# Walking a Nanobody Across a Helix-Hairpin-Helix Domain, One Mutation at a Time

The target is a helix-hairpin-helix DNA-binding motif class 1 domain-containing protein from an unclassified member of candidate division Zixibacteria.

Target sequence: MSNSQNENRSQDPEFRTSSIHQNPRKKKIDLNSASASELQLLPQIGPALSQRIIDYRKTKGKFQKIEDLMKVSGIGPKTFEKIKDLIIVK

Starting nanobody, the first running best: QVQLVETGGGSVQAGDSLTLSCAASERITDRFTIGWYRQVPGKEREPVAALYVLVEFRNYADSVEGRFTISRDNAKNTMYLRMSSLKPEDTAVYYCAAEEILGGNRRVIYWGQGTQVTVSS

In silico complex, binder last:
């Protein structure tokens, strides 16, 4: 699937908020607690990458910030830019 | 076992709008990614739009960005593709798809039968 980073928030039924940060109903995926199958619900994260993320946090310790995701083999800046707003570190 | 049925295709003129619908036989949960694909005869089926349900992230092919919108009505278990500013290049059979993430690295994709969209200049 061609990847567009453009979310169509203006097409949502009628509750337009003044900013994207005011949509608390969007779920973000926590890198430190998510299962491999939950990680696969992100764009561009398939079975192999999801397992590498799990392995990273088990062997190198908890992610401290979302940018640490790029330390996982196979996850570079382009993938990170697509998913950075969909993930969180708790 | 999810069955998908597309409706709403037809013939329109360039510049027109058209909305496709895709009704699912079973509930589409947040363990799904849903999407629309299209196929021109003699070419491979290509992705058009995707909705990553859990994170509510919408992704579009470059050729349709700004003109097409994927959405769904969870209460009606129905997915939509709103197509505006249609061009002759958008002529194709459009398929909805639902991909379920199962445990154990298993994934299953379900396809609809397709609906024809024809855009005349």
């Amino acid at each position: 699937m061609s990847n567009s980073q453009n979310e169509n928030r203006s097409q949502d039924p009628e509750f337009r908020t003044s900013s994207i940060h005011q949509n608390p109903r969007k779920k973000k995926i926590d890198l430190n607690s998510a299962s491999a199958s939950e990680l696969q619900l992100l764009p561009q994260i398939g079975p192999a990458l999801s397992q590498r993320i799990i392995d990273y946090r088990k062997t190198k310790g908890k992610f401290q910030k979302i940018e640490d995701l790029m330390k996982v083999s196979g996850i570079g800046p382009k993938t990170f830019e697509k998913i950075k707003d969909l993930i969180i570190v708790k | 076992q999810v069955q998908l049925v597309e409706t709403g295709g037809g013939s329109v003129q360039a510049g027109d709008s058209l909305t496709l619908s895709c009704a699912a036989s079973e509930r589409i949960t947040d363990r799904f990614t849903i999407g629309w694909y299209r196929q021109v005869p003699g070419k491979e089926r290509e992705p058009v739009a995707a909705l990553y349900v859990l994170v509510e992230f919408r992704n579009y092919a470059d050729s349709v960005e700004g003109r097409f919108t994927i959405s769904r009505d969870n209460a009606k278990n129905t997915m939509y593709l709103r197509m505006s500013s249609l061009k002759p290049e958008d002529t194709a059979v459009y398929y909805c798809a639902a991909e379920e993430i199962l445990g154990g690295n298993r994934r299953v994709i379900y396809w609809g039968q397709g609906t024809q969209v024809t855009v005349s200049s």

Every structure and every effect on binding described here is a plausible estimate computed by a structure prediction model; nothing was measured. Residues are numbered sequentially along each chain, not by an antibody numbering scheme.

## Tyr52→Asn + Asn105→Ser

This candidate changes Tyr52 in CDR2 and Asn105 in CDR3, and together the mutations are expected to hurt binding badly. The starting design stays the running best. There, the binder's Tyr52 lies against the target's Leu42 and Pro43, while its Asn105 hydrogen-bonds to Gln40 and touches Pro47. With both replaced, the model finds no placement it trusts, so no new contacts can be read. A likely factor is that Asn52 is small and polar where an aromatic ring had covered a greasy patch, but the pair cannot be separated.

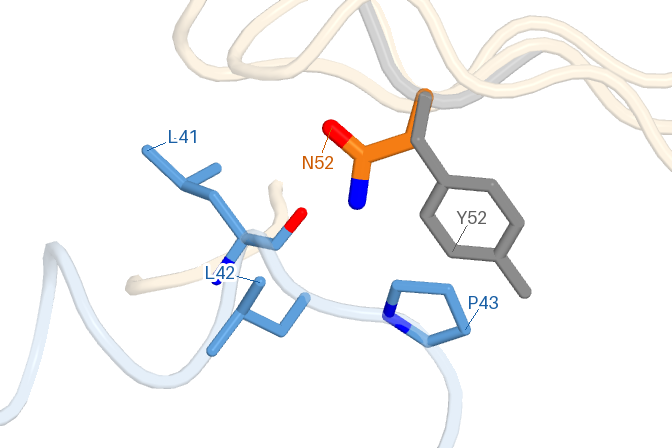
Tyr52→Asn modelled in the earlier pose, with the old side chain in gray, the new one in orange, and the target's Leu41, Leu42 and Pro43 in blue. In every panel, a dashed line is a polar contact in that particular model; the text goes by what most predictions agree on, which may be fewer bonds.

## Phe57→Asn

Here a single CDR2 residue, Phe57, becomes asparagine, and predicted affinity falls steeply. The running best is unchanged. Phe57 of the binder rests on the target's Pro43 and Leu86, two nonpolar residues. Once it is asparagine, the predicted complex is too uncertain to interpret. Because nothing else was altered, the loss belongs to this position. The probable reason is polarity: asparagine offers neither the ring nor the nonpolar surface that phenylalanine gave these neighbors.

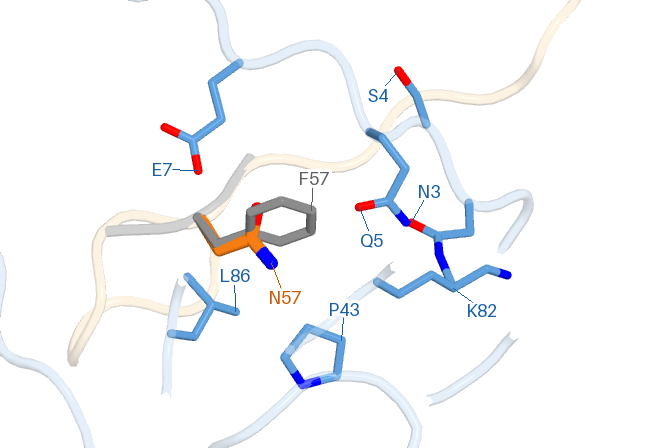
Phe57→Asn modelled in the earlier pose, near the target's Pro43, Lys82 and Leu86.

## Tyr52→Ile + Asn105→Leu

Two binder positions, Tyr52 in CDR2 and Asn105 in CDR3, both take aliphatic side chains in this candidate, which is expected to reduce affinity severely. It is set aside. The tyrosine had covered Leu42 and Pro43 on the target; the asparagine had bonded to Gln40 and rested on Pro47. No dependable binding arrangement emerges for the double mutant. Leucine cannot replace the side-chain hydrogen bond that asparagine can make, which may contribute, though the share due to each mutation is unknown.

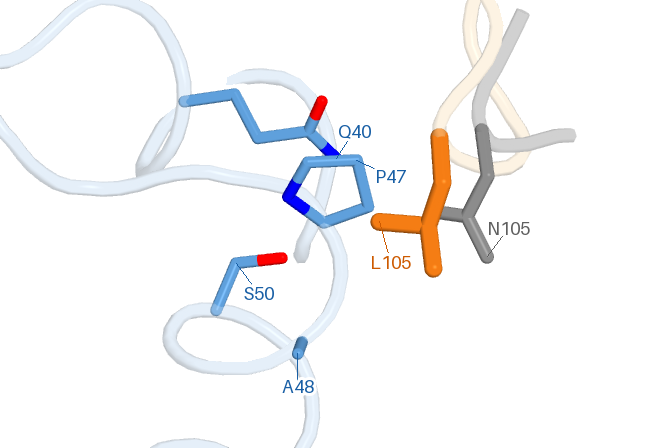
Asn105→Leu modelled in the earlier pose, with the target's Gln40 and Pro47 nearby.

## Tyr52→Gly + Phe57→Asn

With Tyr52→Gly and Phe57→Asn combined, both in CDR2, the candidate is expected to hurt binding greatly, and the running best stands. The two aromatic residues share the target's Pro43; Tyr52 also reaches Leu42, and Phe57 also reaches Leu86. The model no longer places the binder with confidence. Removing two rings at once plausibly strips away much of the nonpolar cover here. Phe57→Asn alone was already predicted to be very damaging, so this result says little about glycine at position 52.

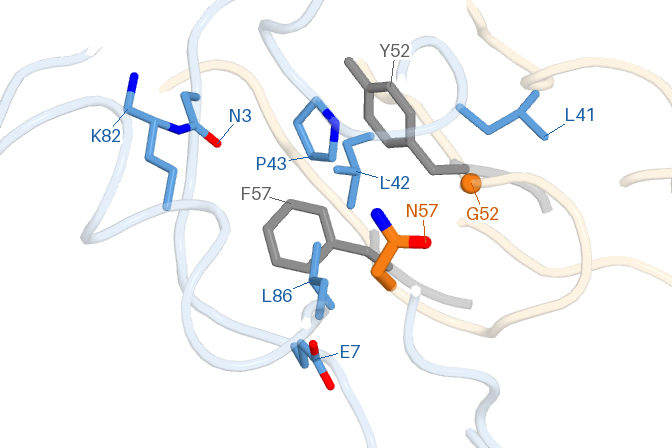
Tyr52→Gly and Phe57→Asn modelled in the earlier pose, around the target's Leu42, Pro43 and Leu86.

## Arg31→Val + Tyr52→Arg

This candidate removes a positive charge from CDR1 and adds one in CDR2. Predicted affinity falls by a large margin, so neither mutation is kept. In the running best, the binder's Arg31 forms a salt bridge with the target's Glu38 and also touches Leu41, while Tyr52 covers Leu42 and Pro43. The new complex has no trustworthy geometry. Valine is uncharged and cannot pair with Glu38, a plausible part of the loss, but the arginine at position 52 may matter as much.

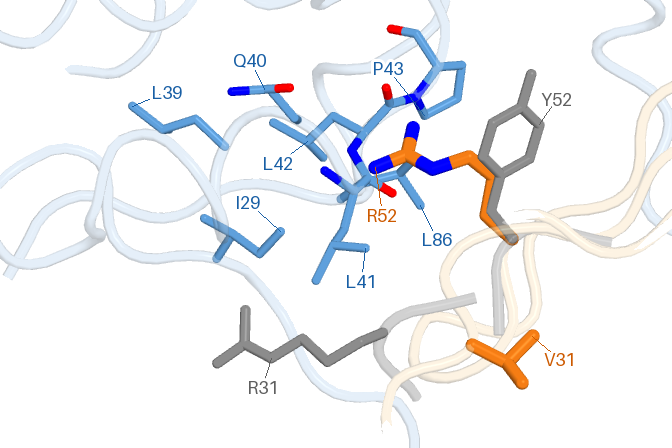
Arg31→Val and Tyr52→Arg modelled in the earlier pose, with the target's Leu41, Leu42 and Pro43 among the residues shown.

## Leu54→Phe + Asn105→Thr

Leu54 in CDR2 becomes phenylalanine and Asn105 in CDR3 becomes threonine, and the pair is expected to help. Both are carried forward in a new running best. Phe54 keeps the leucine's neighbors on the target: Lys27, Ile29 and Leu41. Thr105 still touches Pro47 but gives up the hydrogen bond to Gln40, and the binder settles into a somewhat different position. The larger phenylalanine may cover this mostly nonpolar patch more fully, but the mutations were not tested apart.

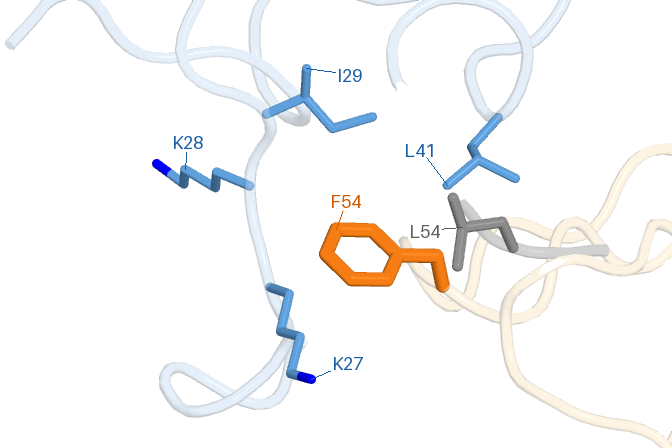
Leu54→Phe, beside the target's Lys27, Ile29 and Leu41.

## Leu51→Ala + Arg58→Gln

Both mutations fall in CDR2, at Leu51 and Arg58, and the candidate is expected to reduce affinity sharply. The running best keeps its leucine and arginine. Neither residue has a steady contact with the target to begin with, and the predicted complex becomes unreliable after the change. The contacts therefore do not explain the result. An indirect effect on the loop that carries Tyr52, Phe54 and Phe57 is possible, but remains a guess.

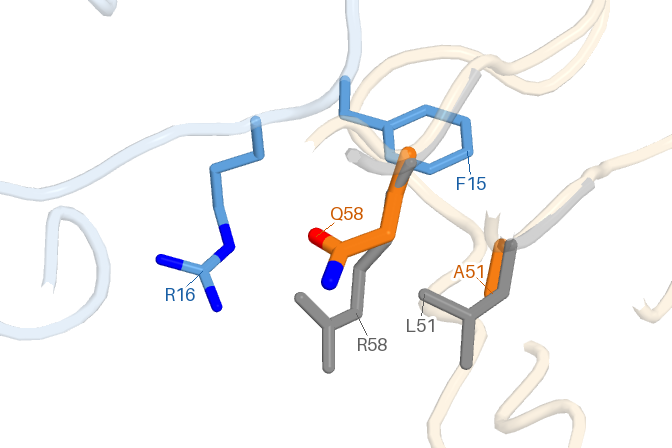
Leu51→Ala and Arg58→Gln modelled in the earlier pose, with the target's Phe15 and Arg16 drawn.

## Ile101→Pro + Gly104→Ala

Two CDR3 residues change here, Ile101 to proline and Gly104 to alanine, and predicted affinity falls a long way. The candidate is not adopted. In the running best, Ile101 packs against the target's Ser37, Gln40 and Leu41. Gly104 works through its backbone, which hydrogen-bonds to the backbone of Ser37 and also to Gln40. None of this can be followed into the new model, which is too uncertain. Proline has a smaller nonpolar side chain than isoleucine, one possible cause, but the two changes are confounded.

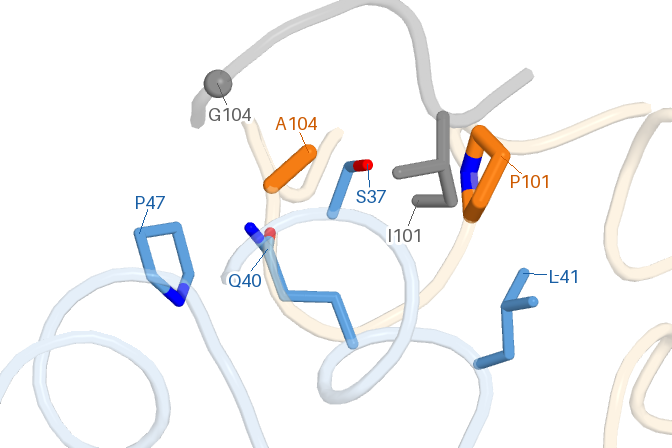
Ile101→Pro and Gly104→Ala modelled in the earlier pose, facing the target's Ser37, Gln40 and Leu41.

## Phe57→Ile

Position 57 in CDR2 changes alone again, this time to isoleucine, and the mutation is expected to hurt badly. Phenylalanine stays. In the current pose, the binder's Phe57 touches the target's Pro43, Lys82 and Leu86. The isoleucine version yields no placement worth reading in detail. Isoleucine is nonpolar, as phenylalanine is, so greasiness alone does not seem to be enough; the flat aromatic ring itself appears to matter beside these residues.

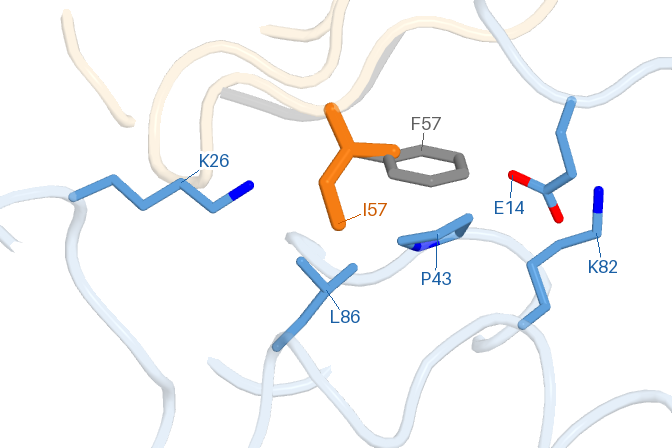
Phe57→Ile modelled in the earlier pose, near the target's Pro43, Lys82 and Leu86.

## Arg31→His + Ile101→Arg

This candidate joins a CDR1 mutation, Arg31→His, to a CDR3 mutation, Ile101→Arg. It is expected to reduce affinity, clearly though less drastically than many others, and the running best holds. His31 still touches the target's Leu41 but no longer forms the salt bridge with Glu38. Arg101 keeps Gln40 and Leu41 while losing Ser37, and the binder shifts. The missing charge pair is a reasonable suspect, yet a charged side chain in place of isoleucine could also contribute.

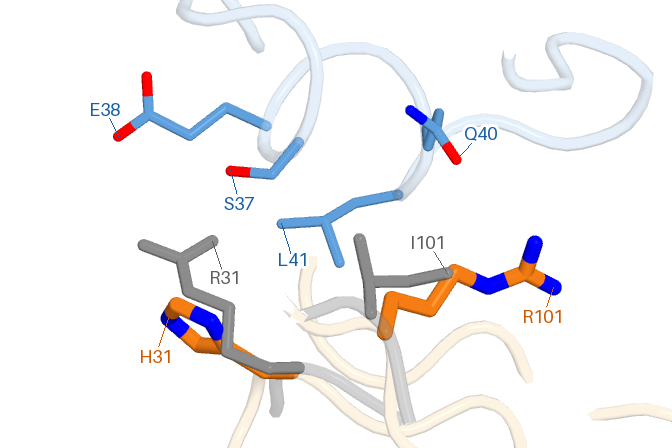
Arg31→His and Ile101→Arg, with the target's Ser37, Glu38, Gln40 and Leu41.

## Phe57→Tyr

A lone mutation in CDR2 turns Phe57 into tyrosine, and predicted affinity rises. Tyr57 joins the running best alongside Phe54 and Thr105. The new residue still rests on the target's Pro43 and Leu86, though its contact with Lys82 disappears as the pose adjusts. Tyrosine keeps the aromatic ring, which fits the steep predicted losses for asparagine and isoleucine here. Why it should surpass phenylalanine is less clear, since the model shows no new contact for its hydroxyl group.

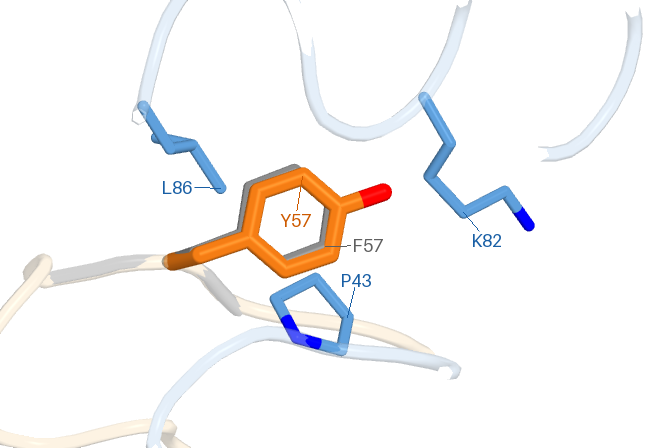
Phe57→Tyr, with the old binder laid onto the new pose beside the target's Pro43, Lys82 and Leu86.

## Tyr52→Trp + Glu56→Asn

Tyr52 becomes tryptophan and Glu56 becomes asparagine, both in CDR2, and the combination is expected to hurt severely. The running best is retained. Trp52 still lies on the target's Pro43 but loses Leu42. Glu56 had hydrogen-bonded to the target's Asn23, whereas Asn56 makes no steady contact, and the whole pose moves. Tryptophan's greater bulk may suit the space poorly even though it is aromatic, but the lost Asn23 contact is an equally open explanation.

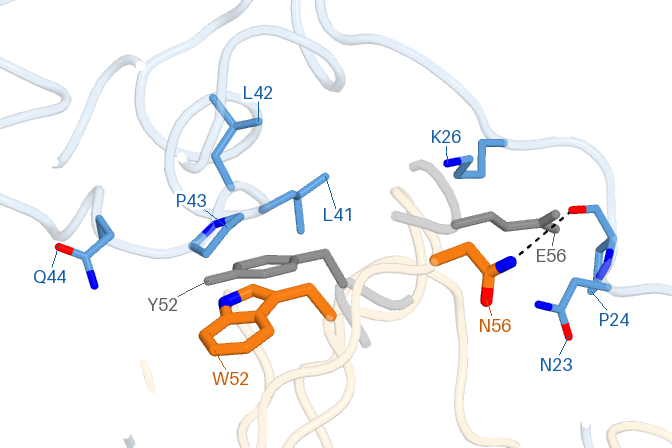
Tyr52→Trp and Glu56→Asn, near the target's Asn23, Leu42 and Pro43.

## Thr33→Ile + Gly104→Pro

Here Thr33 in CDR1 becomes isoleucine and Gly104 in CDR3 becomes proline, a pair expected to enhance affinity. Both mutations enter the running best. Thr33 had no steady contact, and Ile33 makes only a marginal one with the target's Gln40. Pro104 keeps the hydrogen bond from its backbone to Gln40 but loses the one to Ser37's backbone. The pose shifts, and Thr105 leaves Pro47. On balance, the listed contacts shrink, so they do not account for the gain, nor do they show which mutation brings it.

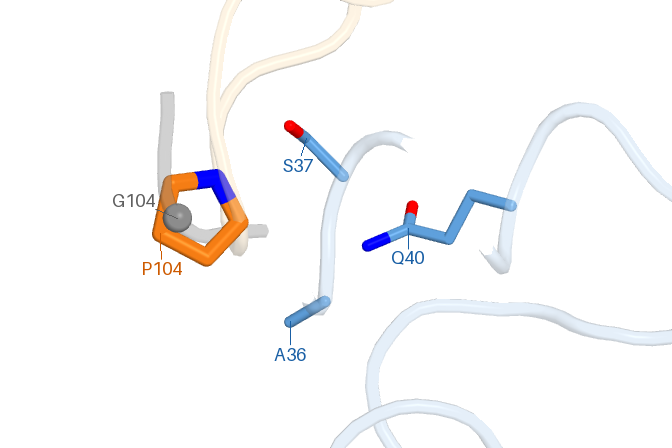
Gly104→Pro, close to the target's Ala36, Ser37 and Gln40.

## Phe54→Gly + Pro104→Arg

With Phe54→Gly in CDR2 and Pro104→Arg in CDR3, predicted affinity falls heavily. The candidate goes no further. In the running best, Phe54 covers the target's Lys27, Ile29 and Leu41, while Pro104's backbone bonds to Gln40. The modelled complex loses its definition when both change. Glycine has no side chain to cover that patch, a likely contributor, though the arginine's effect cannot be told apart from it.

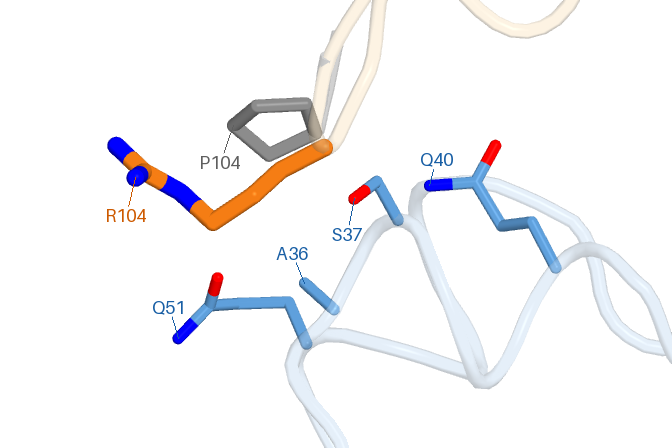
Pro104→Arg modelled in the earlier pose, with the target's Ala36, Ser37 and Gln40.

## Phe54→Gln + Tyr57→Gln

Both CDR2 aromatics, Phe54 and Tyr57, become glutamine, and the candidate is expected to reduce affinity drastically. Neither change is kept. Phe54 had rested on the target's Lys27, Ile29 and Leu41, and Tyr57 on Pro43 and Leu86. With two glutamines, the model offers no reliable binding mode. Polar, non-aromatic side chains probably make poor substitutes against these largely nonpolar neighbors, but the loss cannot be divided between the positions.

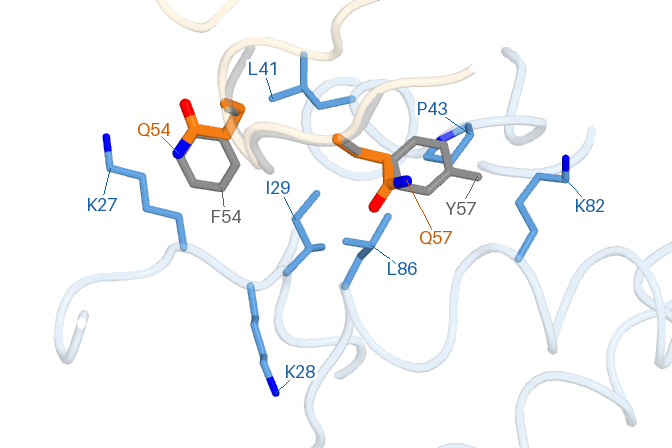
Phe54→Gln and Tyr57→Gln modelled in the earlier pose, near the target's Ile29, Leu41, Pro43 and Leu86.

## Pro104→Asn

Pro104 in CDR3 changes alone to asparagine, and predicted affinity is essentially unchanged. Without a gain, the running best keeps proline. Asn104 retains the backbone hydrogen bond to the target's Gln40, and its side chain adds another to the backbone of Ser37, along with contact against Ala36. The pose moves slightly to accommodate this. More contacts do not bring a better prediction here; perhaps the added polar bond merely offsets something lost, but the contacts do not show what.

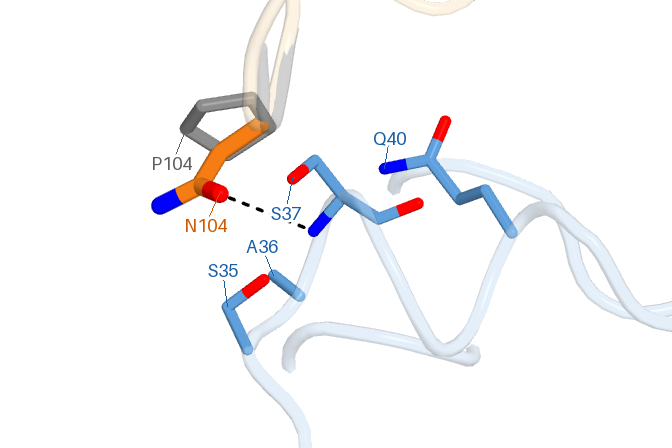
Pro104→Asn, with the old binder laid onto the new pose near the target's Ala36, Ser37 and Gln40.

## Phe54→Asp + Val55→Leu

Neighboring CDR2 residues change together, Phe54 to aspartate and Val55 to leucine, and the pair is expected to hurt strongly. The running best remains as it was. Phe54 covers the target's Lys27, Ile29 and Leu41, while Val55 sits against Ile29 and Leu86. No credible arrangement survives in the model. Aspartate could in principle attract Lys27, but its charge is a poor match for Ile29 and Leu41, which may outweigh that. The role of leucine at position 55 stays unresolved.

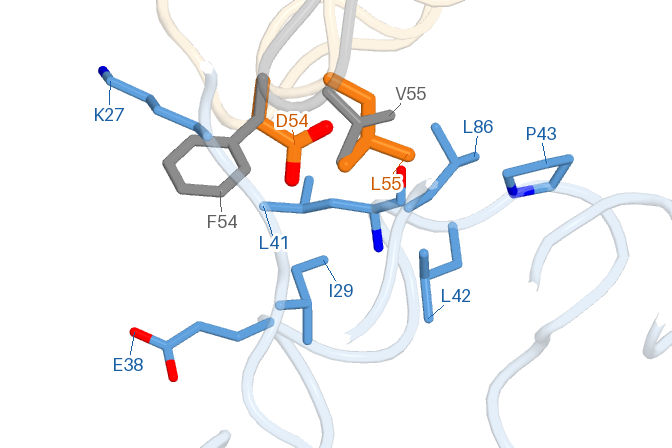
Phe54→Asp and Val55→Leu modelled in the earlier pose, around the target's Lys27, Ile29, Leu41 and Leu86.

## Val55→Met + Ile101→Ser

Val55 in CDR2 becomes methionine and Ile101 in CDR3 becomes serine, and predicted affinity drops far below that of the running best, which is kept. Met55 holds on to the target's Leu86 and gains Leu41 and Leu42, but loses Ile29. Ser101 hydrogen-bonds to Ser37 and gives up Leu41. Elsewhere, Arg107 picks up Gln40 while Tyr52 loses Leu42. Serine's small polar side chain may be a weak replacement for isoleucine, though the shifted pose and the second mutation leave room for doubt.

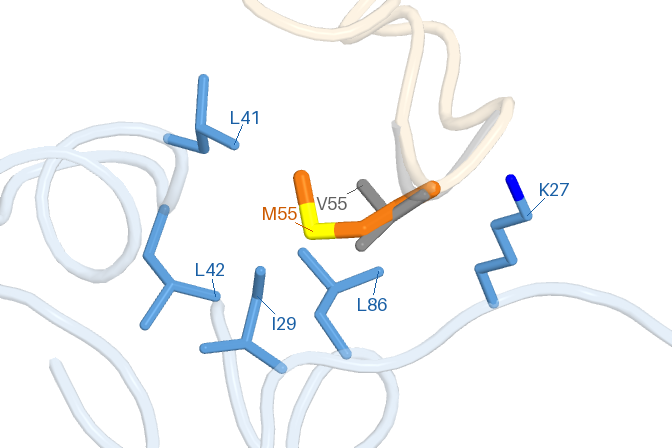
Val55→Met, with the old binder laid onto the new pose near the target's Ile29, Leu41, Leu42 and Leu86.

## The overall best design

The best design carries Thr33→Ile, Leu54→Phe, Phe57→Tyr, Gly104→Pro and Asn105→Thr. Its predicted affinity is far above that of the starting nanobody, and the model is confident in its interface.

Best design: QVQLVETGGGSVQAGDSLTLSCAASERITDRFIIGWYRQVPGKEREPVAALYVFVEYRNYADSVEGRFTISRDNAKNTMYLRMSSLKPEDTAVYYCAAEEILGPTRRVIYWGQGTQVTVSS

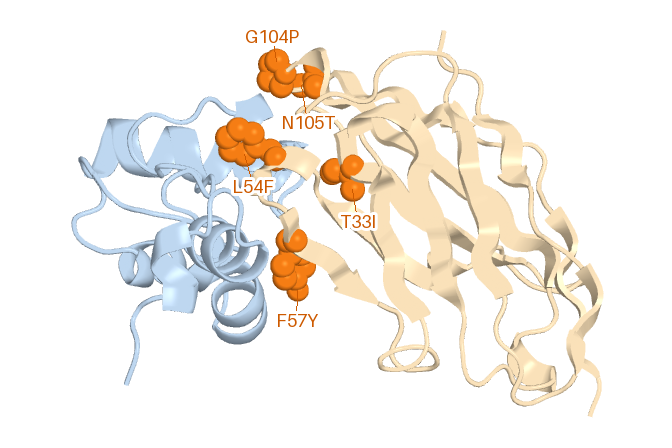
The whole complex, with the target in pale blue, the binder in pale orange, and the side chains that differ from the start as orange spheres.

## What this target wants from a binder

The predictions favor a CDR2 that lays nonpolar and aromatic side chains over the target's Ile29, Leu41, Leu42, Pro43 and Leu86. Position 57 gives the clearest lesson: tyrosine is preferred to phenylalanine, while asparagine and isoleucine, each tested alone, are predicted to be very harmful. Keep an aromatic ring there.

At position 52, tyrosine is the safest choice. Asparagine, isoleucine, glycine, arginine and tryptophan all came with large predicted losses, but always alongside another mutation. Position 54 appears to favor phenylalanine; glycine, glutamine and aspartate fared badly, again in pairs. Valine at 55 is best left alone on similar, equally tangled evidence.

In CDR3, a nonpolar isoleucine at 101 looks worth keeping, since proline, arginine and serine all appeared in losing pairs. Position 104 can hydrogen-bond to Gln40 through its backbone, and proline and asparagine there are predicted to be about equal. Threonine at 105 is compatible with the best design, but its own effect is unknown.

Charge deserves care. The best model pairs the binder's Asp30 with the target's Lys27 and has Arg107 hydrogen-bonding to Gln40, so both are sensible to retain. Arg31 could pair with Glu38 in earlier poses, and both candidates that replaced it were predicted to be worse, though never in isolation. Avoid putting polar or charged side chains against the nonpolar patch, and do not assume that residues without contacts, such as Leu51 and Arg58, are free to change.